Client: The target is a thermonuclease family protein from Oricola cellulosilytica: MPVCGSGRRFNCVVDGDTLWVDGEKIRVANIDAPEVRGRCGRESVLAAEATRRLGHLLDRKPISIRALGSDRFGRTLAVVATPDGDVGEALVRQQLAVRWRGRREPASTLCAG

The starting nanobody, numbered sequentially, is: QVQLVESGGGSVQAGGSLRLSCAASGVISSIVTVGWFRQAPGKQREFVAAIISSSSVTYYADSVKGRFTITRDNAKNTMYLQMDSLKPEDTAVYYCNAFRRTEYGTVYDYWGQGTQVTVSS

Co-folded model of the target and the binder:
Amino acid sequence: MPVCGSGRRFNCVVDGDTLWVDGEKIRVANIDAPEVRGRCGRESVLAAEATRRLGHLLDRKPISIRALGSDRFGRTLAVVATPDGDVGEALVRQQLAVRWRGRREPASTLCAG
Amino acid sequence: QVQLVESGGGSVQAGGSLRLSCAASGVISSIVTVGWFRQAPGKQREFVAAIISSSSVTYYADSVKGRFTITRDNAKNTMYLQMDSLKPEDTAVYYCNAFRRTEYGTVYDYWGQGTQVTVSS
């Protein structure tokens, strides 16, 4: 699945926890991916890799969406899976995202190095 | 425990080249990135380059892109930083780094002791 461009968004990846599937904006449930415009070099590297990896996991595969609700921004909160498994769990397993604990991963932790 | 040892630092005139090495010992199964940071006197440590362990994709700071090349030899547990077209502003202590984190976001950094690079005008 390609990274989103500036045109009409239909099937594309925004970042490591946000994508468009058939014109619907999806937030991958229960994970937090690094911010694309990172607060430091490390965050930017992890964000770029998480985005690339999500696109790869979804490339030319059937996508299942199990909706859990909507967030305050109108995104569908969902478990996203392919025949290879849950993409959110795959990103956490590769340490390209962390489990959602009610807040963004703080810069003081990720960028202290 | 991962232990990292840098080598290859030194003094060179502007426009010159140096190759840094980072030898790793010990084994940790969840390393996300290996890479290089640098610190000039009176400045904060800054990112230079990284390799994603699982994909081998490389990333560079804008200030070094096109001049520096990071590579890895998995058989020797060694990574390298080829530094070409060196400038005085590249003068710093260079640190190799290995990075991992838990699924809940606890960060682990492993640092070498650093190697000095000095680029004279």
């Amino acid at each position: 699945m390609p990274v989103c461009g500036s045109g009409r968004r239909f099937n594309c990846v925004v970042d490591g926890d946000t994508l468009w599937v058939d014109g619907e904006k999806i937030r991958v449930a229960n994970i937090d991916a690094p911010e694309v415009r990172g607060r430091c070099g490390r965050e930017s590297v992890l964000a770029a890799e998480a985005t690339r990896r999500l696109g790869h996991l979804l490339d030319r595969k059937p996508i299942s969406i199990r909706a859990l609700g909507s967030d305050r921004f109108g995104r569908t909160l969902a478990v996203v899976a392919t025949p290879d498994g849950d993409v959110g769990e795959a990103l956490v397993r590769q340490q390209l995202a962390v489990r959602w604990r009610g807040r963004r991963e703080p810069a003081s932790t990720l960028c202290a190095g | 425990q991962v232990q990292l040892v840098e080598s290859g630092g030194g003094s060179v005139q502007a426009g010159g080249s140096l190759r840094l090495s980072c030898a790793a010992s010990g084994v940790i199964s969840s390393i996300v990135t290996v890479g290089w940071f640098r610190q000039a006197p009176g400045k904060q440590r800054e990112f230079v380059a990284a390799i994603i362990s699982s994909s081998s994709v490389t990333y560079y700071a804008d200030s070094v892109k096109g001049r520096f090349t990071i590579t890895r030899d998995n058989a020797k547990n060694t990574m390298y930083l080829q530094m070409d077209s060196l400038k005085p502003e590249d003068t710093a202590v260079y640190y190799c780094n290995a990075f991992r984190r838990t699924e809940y976001g606890t960060v682990y950094d492993y640092w070498g002791q650093g190697t000095q690079v000095t680029v004279s005008s």

Consultant: All structures and outcomes here are predictions, not measurements, and real binding may differ.

Client: Where does a variant with histidine in place of Ile52 and asparagine in place of Asp109 stand against the start? Ile52 touches target Glu49, and Asp109 forms a salt bridge with target Arg42.

Consultant: Far behind in predicted binding, with no reliable placement on the target. Losing the charge pairing may contribute.

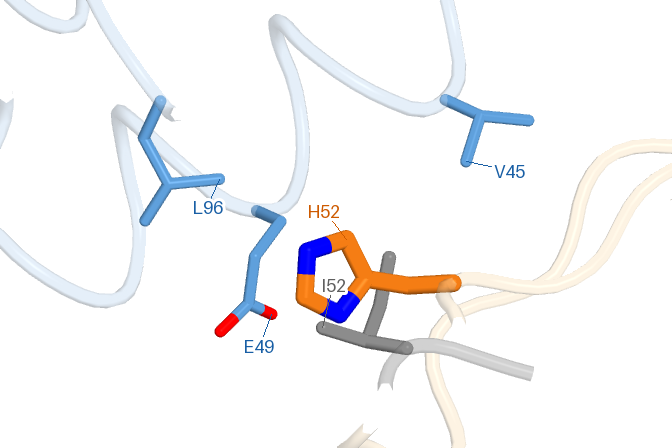
Histidine (orange) in place of Ile52 (gray), with target Val45, Glu49 and Leu96 (blue). Dashes in these pictures mark polar contacts in a single prediction; the text counts only contacts that most of the models share.

Client: At the same contacts, does valine in place of Ile52 with phenylalanine in place of Asp109 gain or lose affinity?

Consultant: It loses much predicted affinity, and its docking is uncertain. Both variants remove the acid facing target Arg42, but both also alter binder position 52, so the cause stays open.

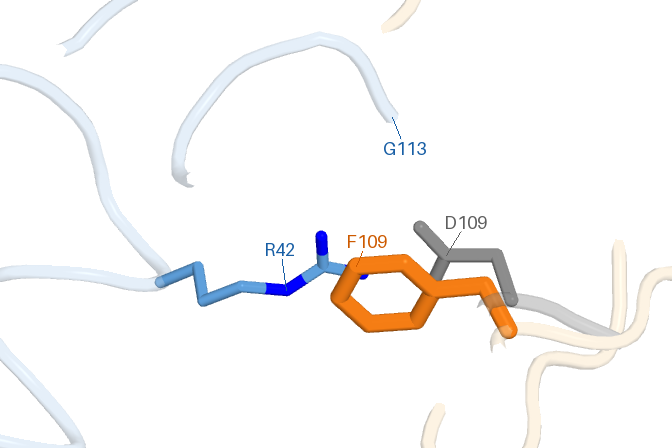
Phenylalanine in place of Asp109, overlaid on the earlier pose, with target Arg42 and Gly113.

Client: How would threonine in place of Ser54, glutamate in place of Asn97 and glutamine in place of Phe99 change the interaction? Ser54 has no stable contact, Asn97 grazes target Arg42, and Phe99 rests against target Arg42 and Leu46.

Consultant: They are expected to weaken it greatly. No dependable complex emerges; perhaps the polar replacements suit the surface around target Leu46 poorly.

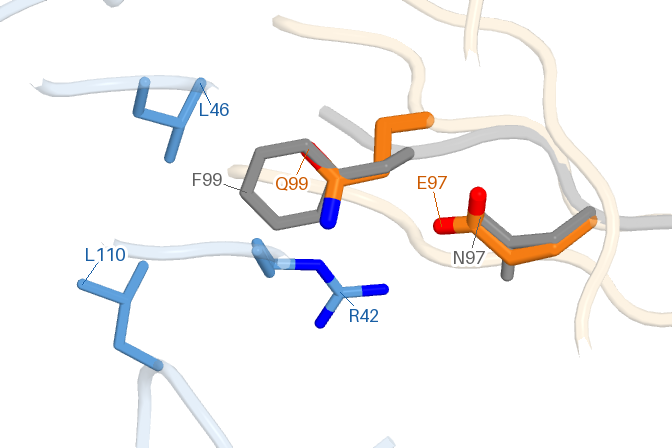
Glutamine in place of Phe99 and glutamate in place of Asn97, overlaid on the earlier pose, with target Arg42 and Leu46.

Client: Which direction does binding move with leucine in place of Val32, phenylalanine in place of Ile52 and leucine in place of Phe99? On the target, Val32 touches Gln95, Ile52 touches Glu49, and Phe99 touches Arg42 and Leu46.

Consultant: Upward in the prediction, making this the best design so far. Those contacts persist, while Leu32 adds target Leu46 and Phe52 adds target Val45, Leu46 and Leu96. Fuller coverage of this hydrophobic patch probably helps.

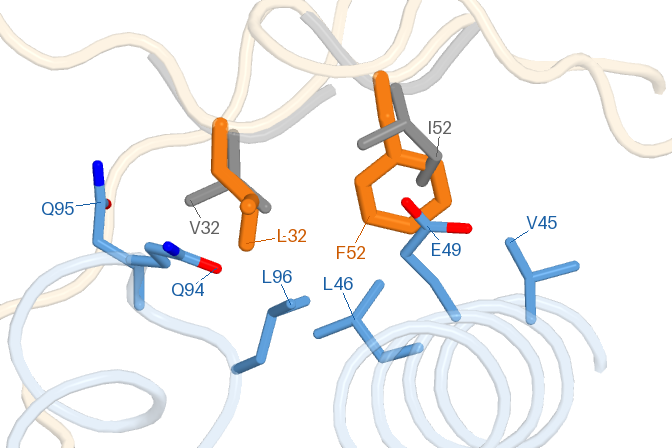
Leucine in place of Val32 and phenylalanine in place of Ile52, with target Val45, Leu46, Gln95 and Leu96.

Client: Where does a variant stand with glycine in place of Ser55, aspartate in place of Thr102 and arginine in place of Tyr104? Ser55 hydrogen-bonds to target Glu49, Thr102 brushes target Val98, and Tyr104 lies against target Arg99 and Arg101.

Consultant: Far behind the best design so far in predicted binding, without a trustworthy pose. An arginine facing two target arginines may be repelled, and glycine lacks serine's bonding hydroxyl.

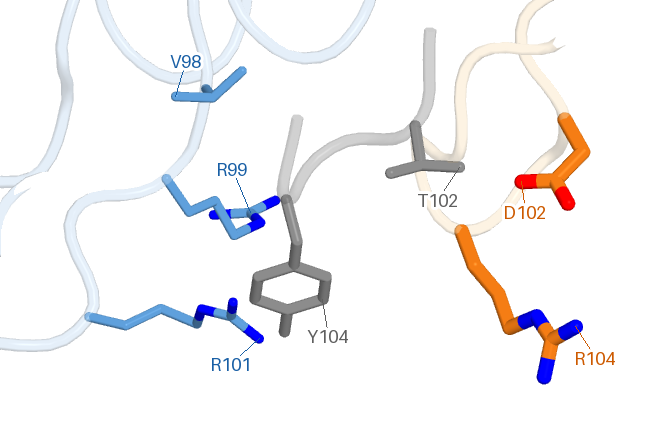
Arginine in place of Tyr104 and aspartate in place of Thr102, overlaid on the earlier pose, with target Val98, Arg99 and Arg101.

Client: Does leucine in place of both Val34 and Ser53 gain or lose affinity? Neither consistently touches the target.

Consultant: Predicted affinity is about unchanged, probably because the leucines make no lasting contact either. The variant is set aside.

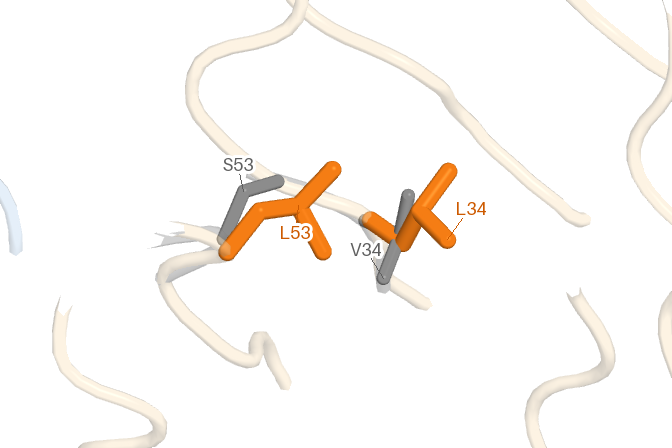
Leucine in place of Val34 and Ser53, with no target residue close enough to draw.

Client: How would serine in place of both Thr33 and Val57, with asparagine in place of Leu99, change the interaction? Thr33 has no stable contact, Val57 touches target Arg52, and Leu99 meets target Arg42 and Leu46.

Consultant: Little change is predicted, so these aren't kept. Ser57 hydrogen-bonds to target Arg52, possibly offsetting lost packing at Asn99, which only grazes target Arg42.

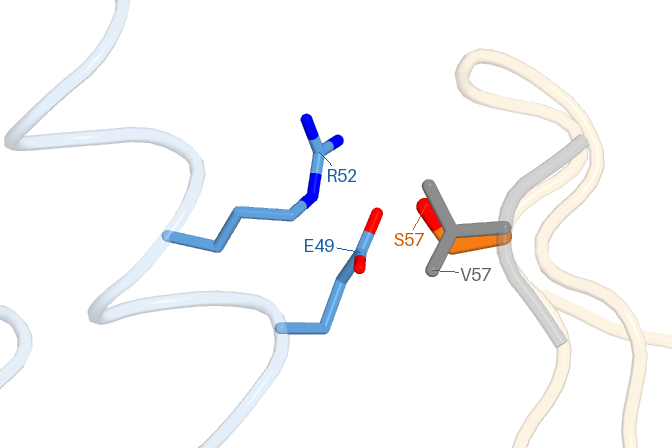
Serine in place of Val57, with target Glu49 and Arg52.

Client: Which way does binding move with leucine in place of Ser53 and isoleucine in place of Arg101? Ser53 lacks a steady partner; binder Arg101 touches target Leu46 and Leu110 and hydrogen-bonds with target Gln95.

Consultant: Upward, as modelled, and both carry forward. Ile101 keeps only its backbone bond to target Gln95, and Leu53 stays unengaged, so the contacts don't explain the gain.

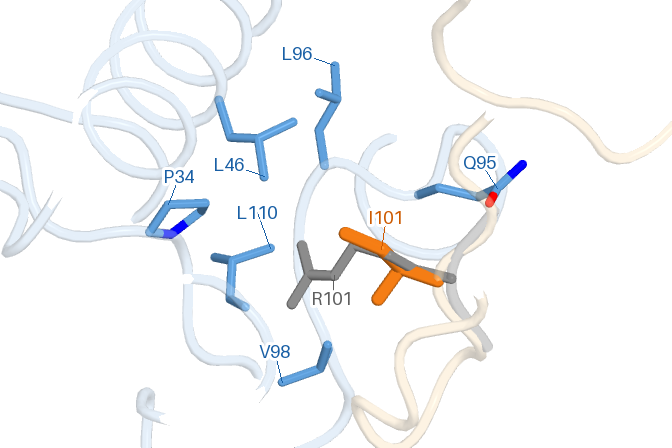
Isoleucine in place of binder Arg101, with target Leu46, Gln95 and Leu110.

Client: Where do tryptophan in place of Tyr59, phenylalanine in place of Leu99 and asparagine in place of Val107 leave us? Tyr59 lies against target Val45, Ala48 and Glu49, hydrogen-bonding to the last. Leu99 touches target Arg42 and Leu46, and Val107 target Leu110.

Consultant: Far behind in predicted binding. Phe99 keeps the same partners and Asn107 bonds to target Thr109, but Trp59 retains only target Val45. Losing tyrosine's fit and hydroxyl is a plausible cause.

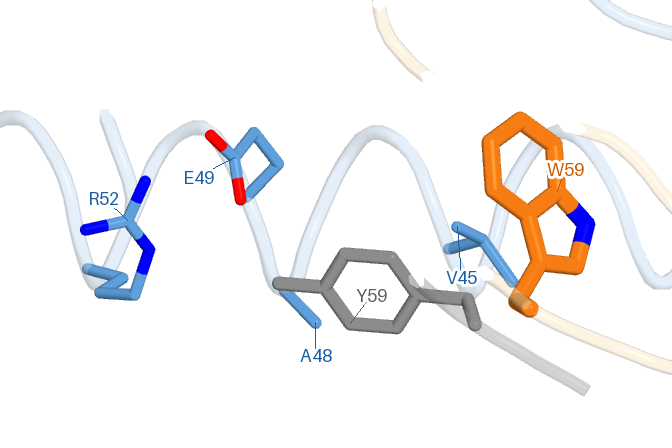
Tryptophan in place of Tyr59, with target Val45, Ala48 and Glu49.

Client: Is affinity gained or lost with threonine in place of Ser55, valine in place of Ile101 and serine in place of Gly105? Ser55 bonds to target Glu49, Ile101's backbone bonds to target Gln95, and Gly105 brushes target Val98.

Consultant: A large loss is predicted. Val101 keeps the backbone bond and Ser105 bonds to target Glu105, but Thr55 hardly reaches target Glu49. That lost bond, with reduced packing by binder Phe52 and Val57, may outweigh the addition.

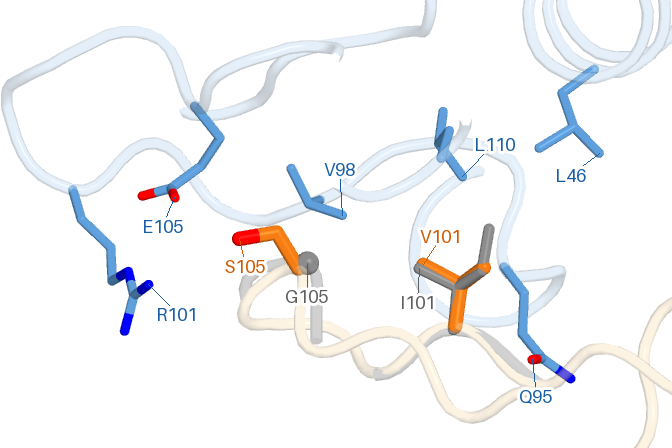
Valine in place of Ile101 and serine in place of Gly105, with target Gln95, Val98 and Glu105.

Client: How would leucine in place of Phe52 and asparagine in place of Ser54 change the interaction? Phe52 covers target Val45, Leu46, Glu49 and Leu96; Ser54 has no regular partner.

Consultant: They are predicted to weaken it. Leu52 keeps only target Glu49, and Asn54 skims target Gln94. Leucine seems too small to span the hydrophobic patch.

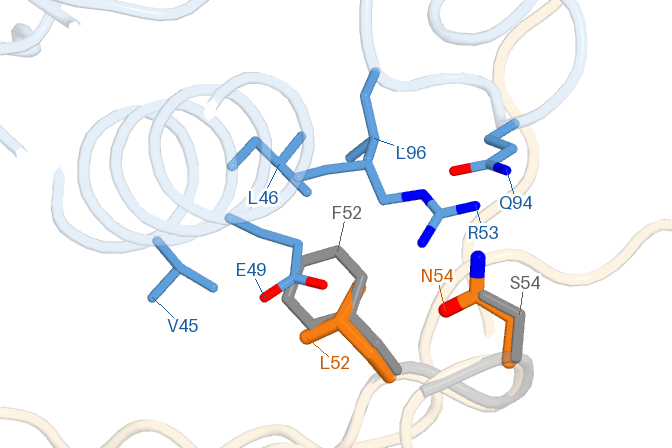
Leucine in place of Phe52 and asparagine in place of Ser54, with target Val45, Leu46, Glu49 and Gln94.

Client: Which direction does binding move with threonine in place of Arg100 and tryptophan in place of Gly105? The old residues lightly touch target Gln95 and Val98, respectively.

Consultant: Downward, by prediction. Trp105 bonds to target Asp32 and packs widely, including against target Pro34, Val98 and Leu110. However, binder Glu103 loses its backbone pairing with target Arg99, suggesting that the bulky ring displaces the loop.

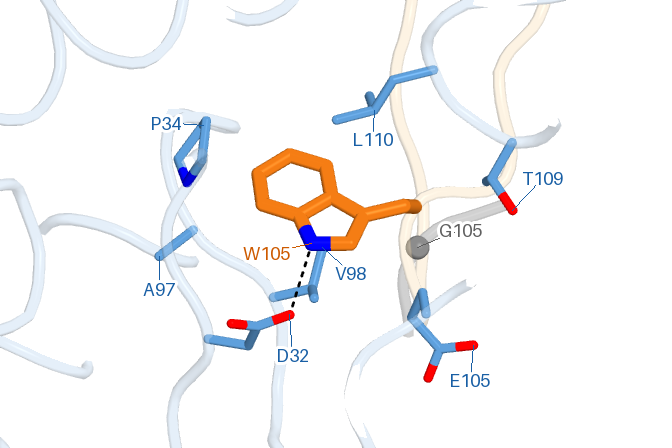
Tryptophan in place of Gly105, with target Asp32, Pro34, Val98 and Leu110.

Client: Where does a variant stand with asparagine in place of Leu99 and leucine in place of Ile101? Leu99 contacts target Arg42 and Leu46, and Ile101's backbone bonds to target Gln95.

Consultant: Far behind in computed binding. Leu101 adds packing against target Gln95 and Val98, while Asn99 loses target Leu46. That loss may matter, though Asn99 is tolerated in the earlier combination, so context seems important.

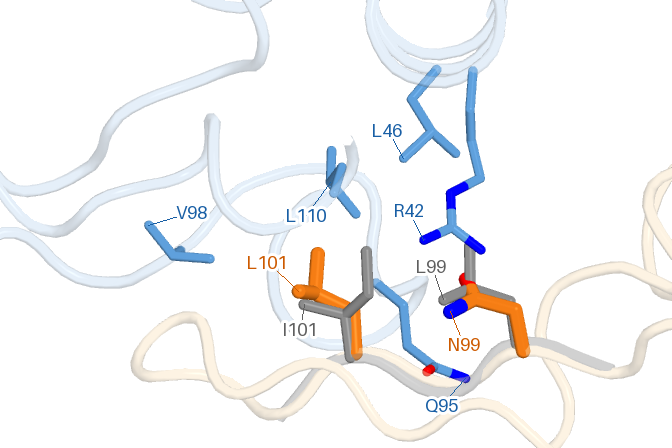
Leucine in place of Ile101 and asparagine in place of Leu99, with target Arg42, Leu46, Gln95 and Val98.

Client: Tell me whether serine in place of Val57, arginine in place of Ile101 and glycine in place of Val107 gain or lose affinity. The old residues contact target Arg52, Gln95 and Leu110, respectively.

Consultant: They gain predicted affinity, giving the best design so far. Ser57 hydrogen-bonds to target Glu49 and Arg52, and binder Arg101 forms a salt bridge with target Glu105. Gly107 makes little contact but may let the framework approach, since binder Phe37 and Arg45 now reach target Ala112. The contributions can't be separated.

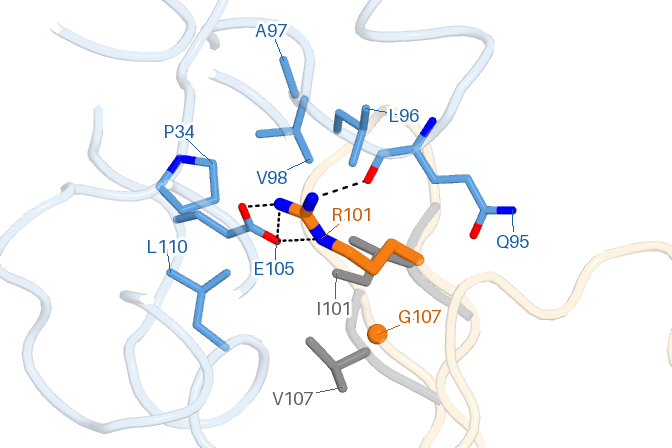
Arginine in place of Ile101 and glycine in place of Val107, with target Gln95, Glu105 and Leu110.

Client: How would methionine in place of both Arg101 and Gly107 change the interaction? Binder Arg101 engages target Gln95 and Glu105; Gly107 grazes target Thr109.

Consultant: It is expected to weaken sharply. Met101 packs against target Gln95 and Val98, and Met107 against target Thr109 and Leu110. The salt bridge and those new framework contacts disappear, probably costing more than the packing repays.

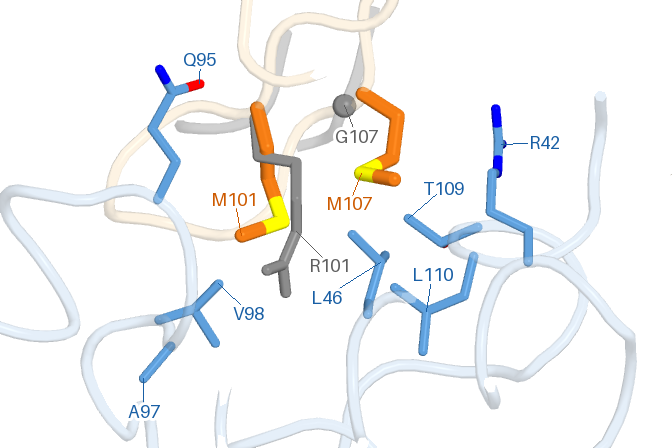
Methionine in place of binder Arg101 and Gly107, with target Gln95, Val98, Thr109 and Leu110.

Client: Which way does binding move with phenylalanine in place of Leu32 and glutamate in place of Ser57? Leu32 touches target Gln95; Ser57 bonds to target Glu49 and Arg52.

Consultant: Steeply downward in the prediction, with no settled pose. Target Glu49 may repel the glutamate, or the ring may crowd the interface.

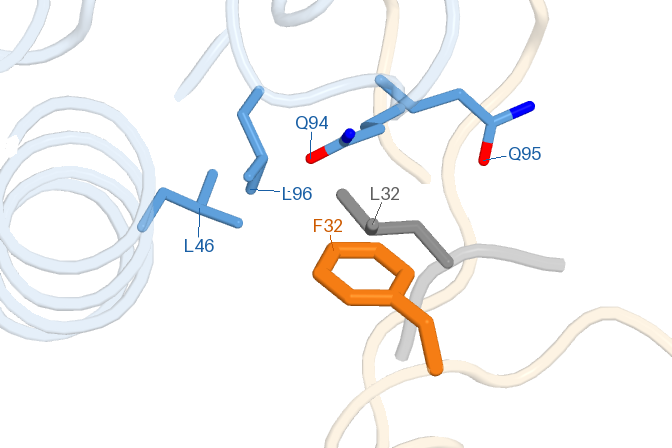
Phenylalanine in place of Leu32, with target Leu46, Gln95 and Leu96.

Client: Where do alanine in place of Ser54 and phenylalanine in place of Leu99 put us? Ser54 lacks stable contacts; Leu99 meets target Arg42 and Leu46.

Consultant: Ahead in predicted binding, and both are kept. Ala54 stays unengaged and Phe99 has leucine's partners. The ring may fill the space better here, but the contacts don't establish why.

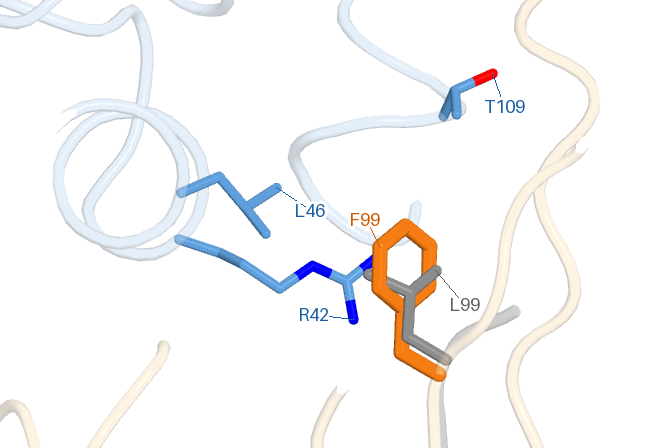
Phenylalanine in place of Leu99, with target Arg42, Leu46 and Thr109.

Client: Does proline in place of Leu32 with leucine in place of Phe99 gain or lose affinity? Leu32 touches target Gln95, and Phe99 target Arg42 and Leu46.

Consultant: It loses much predicted affinity. Pro32 still touches target Gln95, but Leu99 misses target Leu46. Since Leu99 serves in earlier leading designs, proline distorting its loop is a reasonable suspicion.

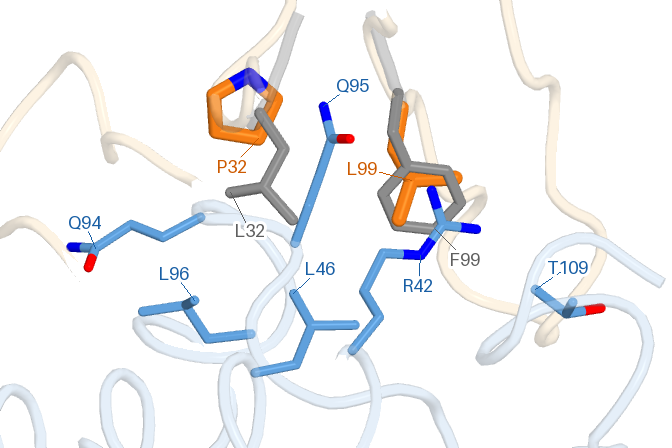
Leucine in place of Phe99 and proline in place of Leu32, with target Arg42, Leu46 and Gln95.

Client: Which design is best overall?

Consultant: The variant that adds Ala54 and restores Phe99, predicted to bind far better than the start. Its net mutations give Leu32, Phe52, Leu53, Ala54, Ser57 and Gly107: QVQLVESGGGSVQAGGSLRLSCAASGVISSILTVGWFRQAPGKQREFVAAIFLASSSTYYADSVKGRFTITRDNAKNTMYLQMDSLKPEDTAVYYCNAFRRTEYGTGYDYWGQGTQVTVSS

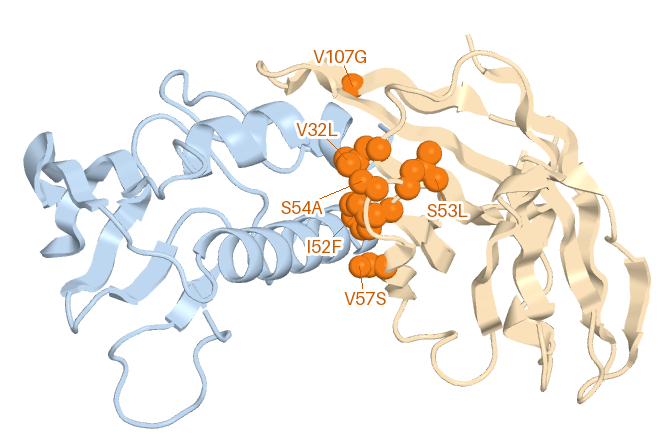
The final complex, with the target pale blue, the binder pale orange and side chains differing from the start as orange spheres.

Client: What does this target want from a binder?

Consultant: The predictions favor hydrophobic cover for target Val45, Leu46 and Leu96, supplied by binder Phe52 and Phe99, with Leu32 against target Gln95. Beside that patch they favor hydroxyls: binder Ser55, Ser57 and Tyr59 all bond to target Glu49.

They also favor complementary charges: binder Asp109 with target Arg42, binder Glu103 with target Arg99, and binder Arg101 with target Glu105, although isoleucine also serves at 101 in one setting. Binder Tyr104 lies against target Arg99 and Arg101, and glycines at binder positions 105 and 107 appear to leave room for a close fit.

Because the mutations come in groups, the cautions are inferences: avoid like charges facing each other, proline or phenylalanine at binder position 32, smaller residues at 52, and tryptophan at 59 or 105. Extra contacts seem a poor trade when they displace established ones.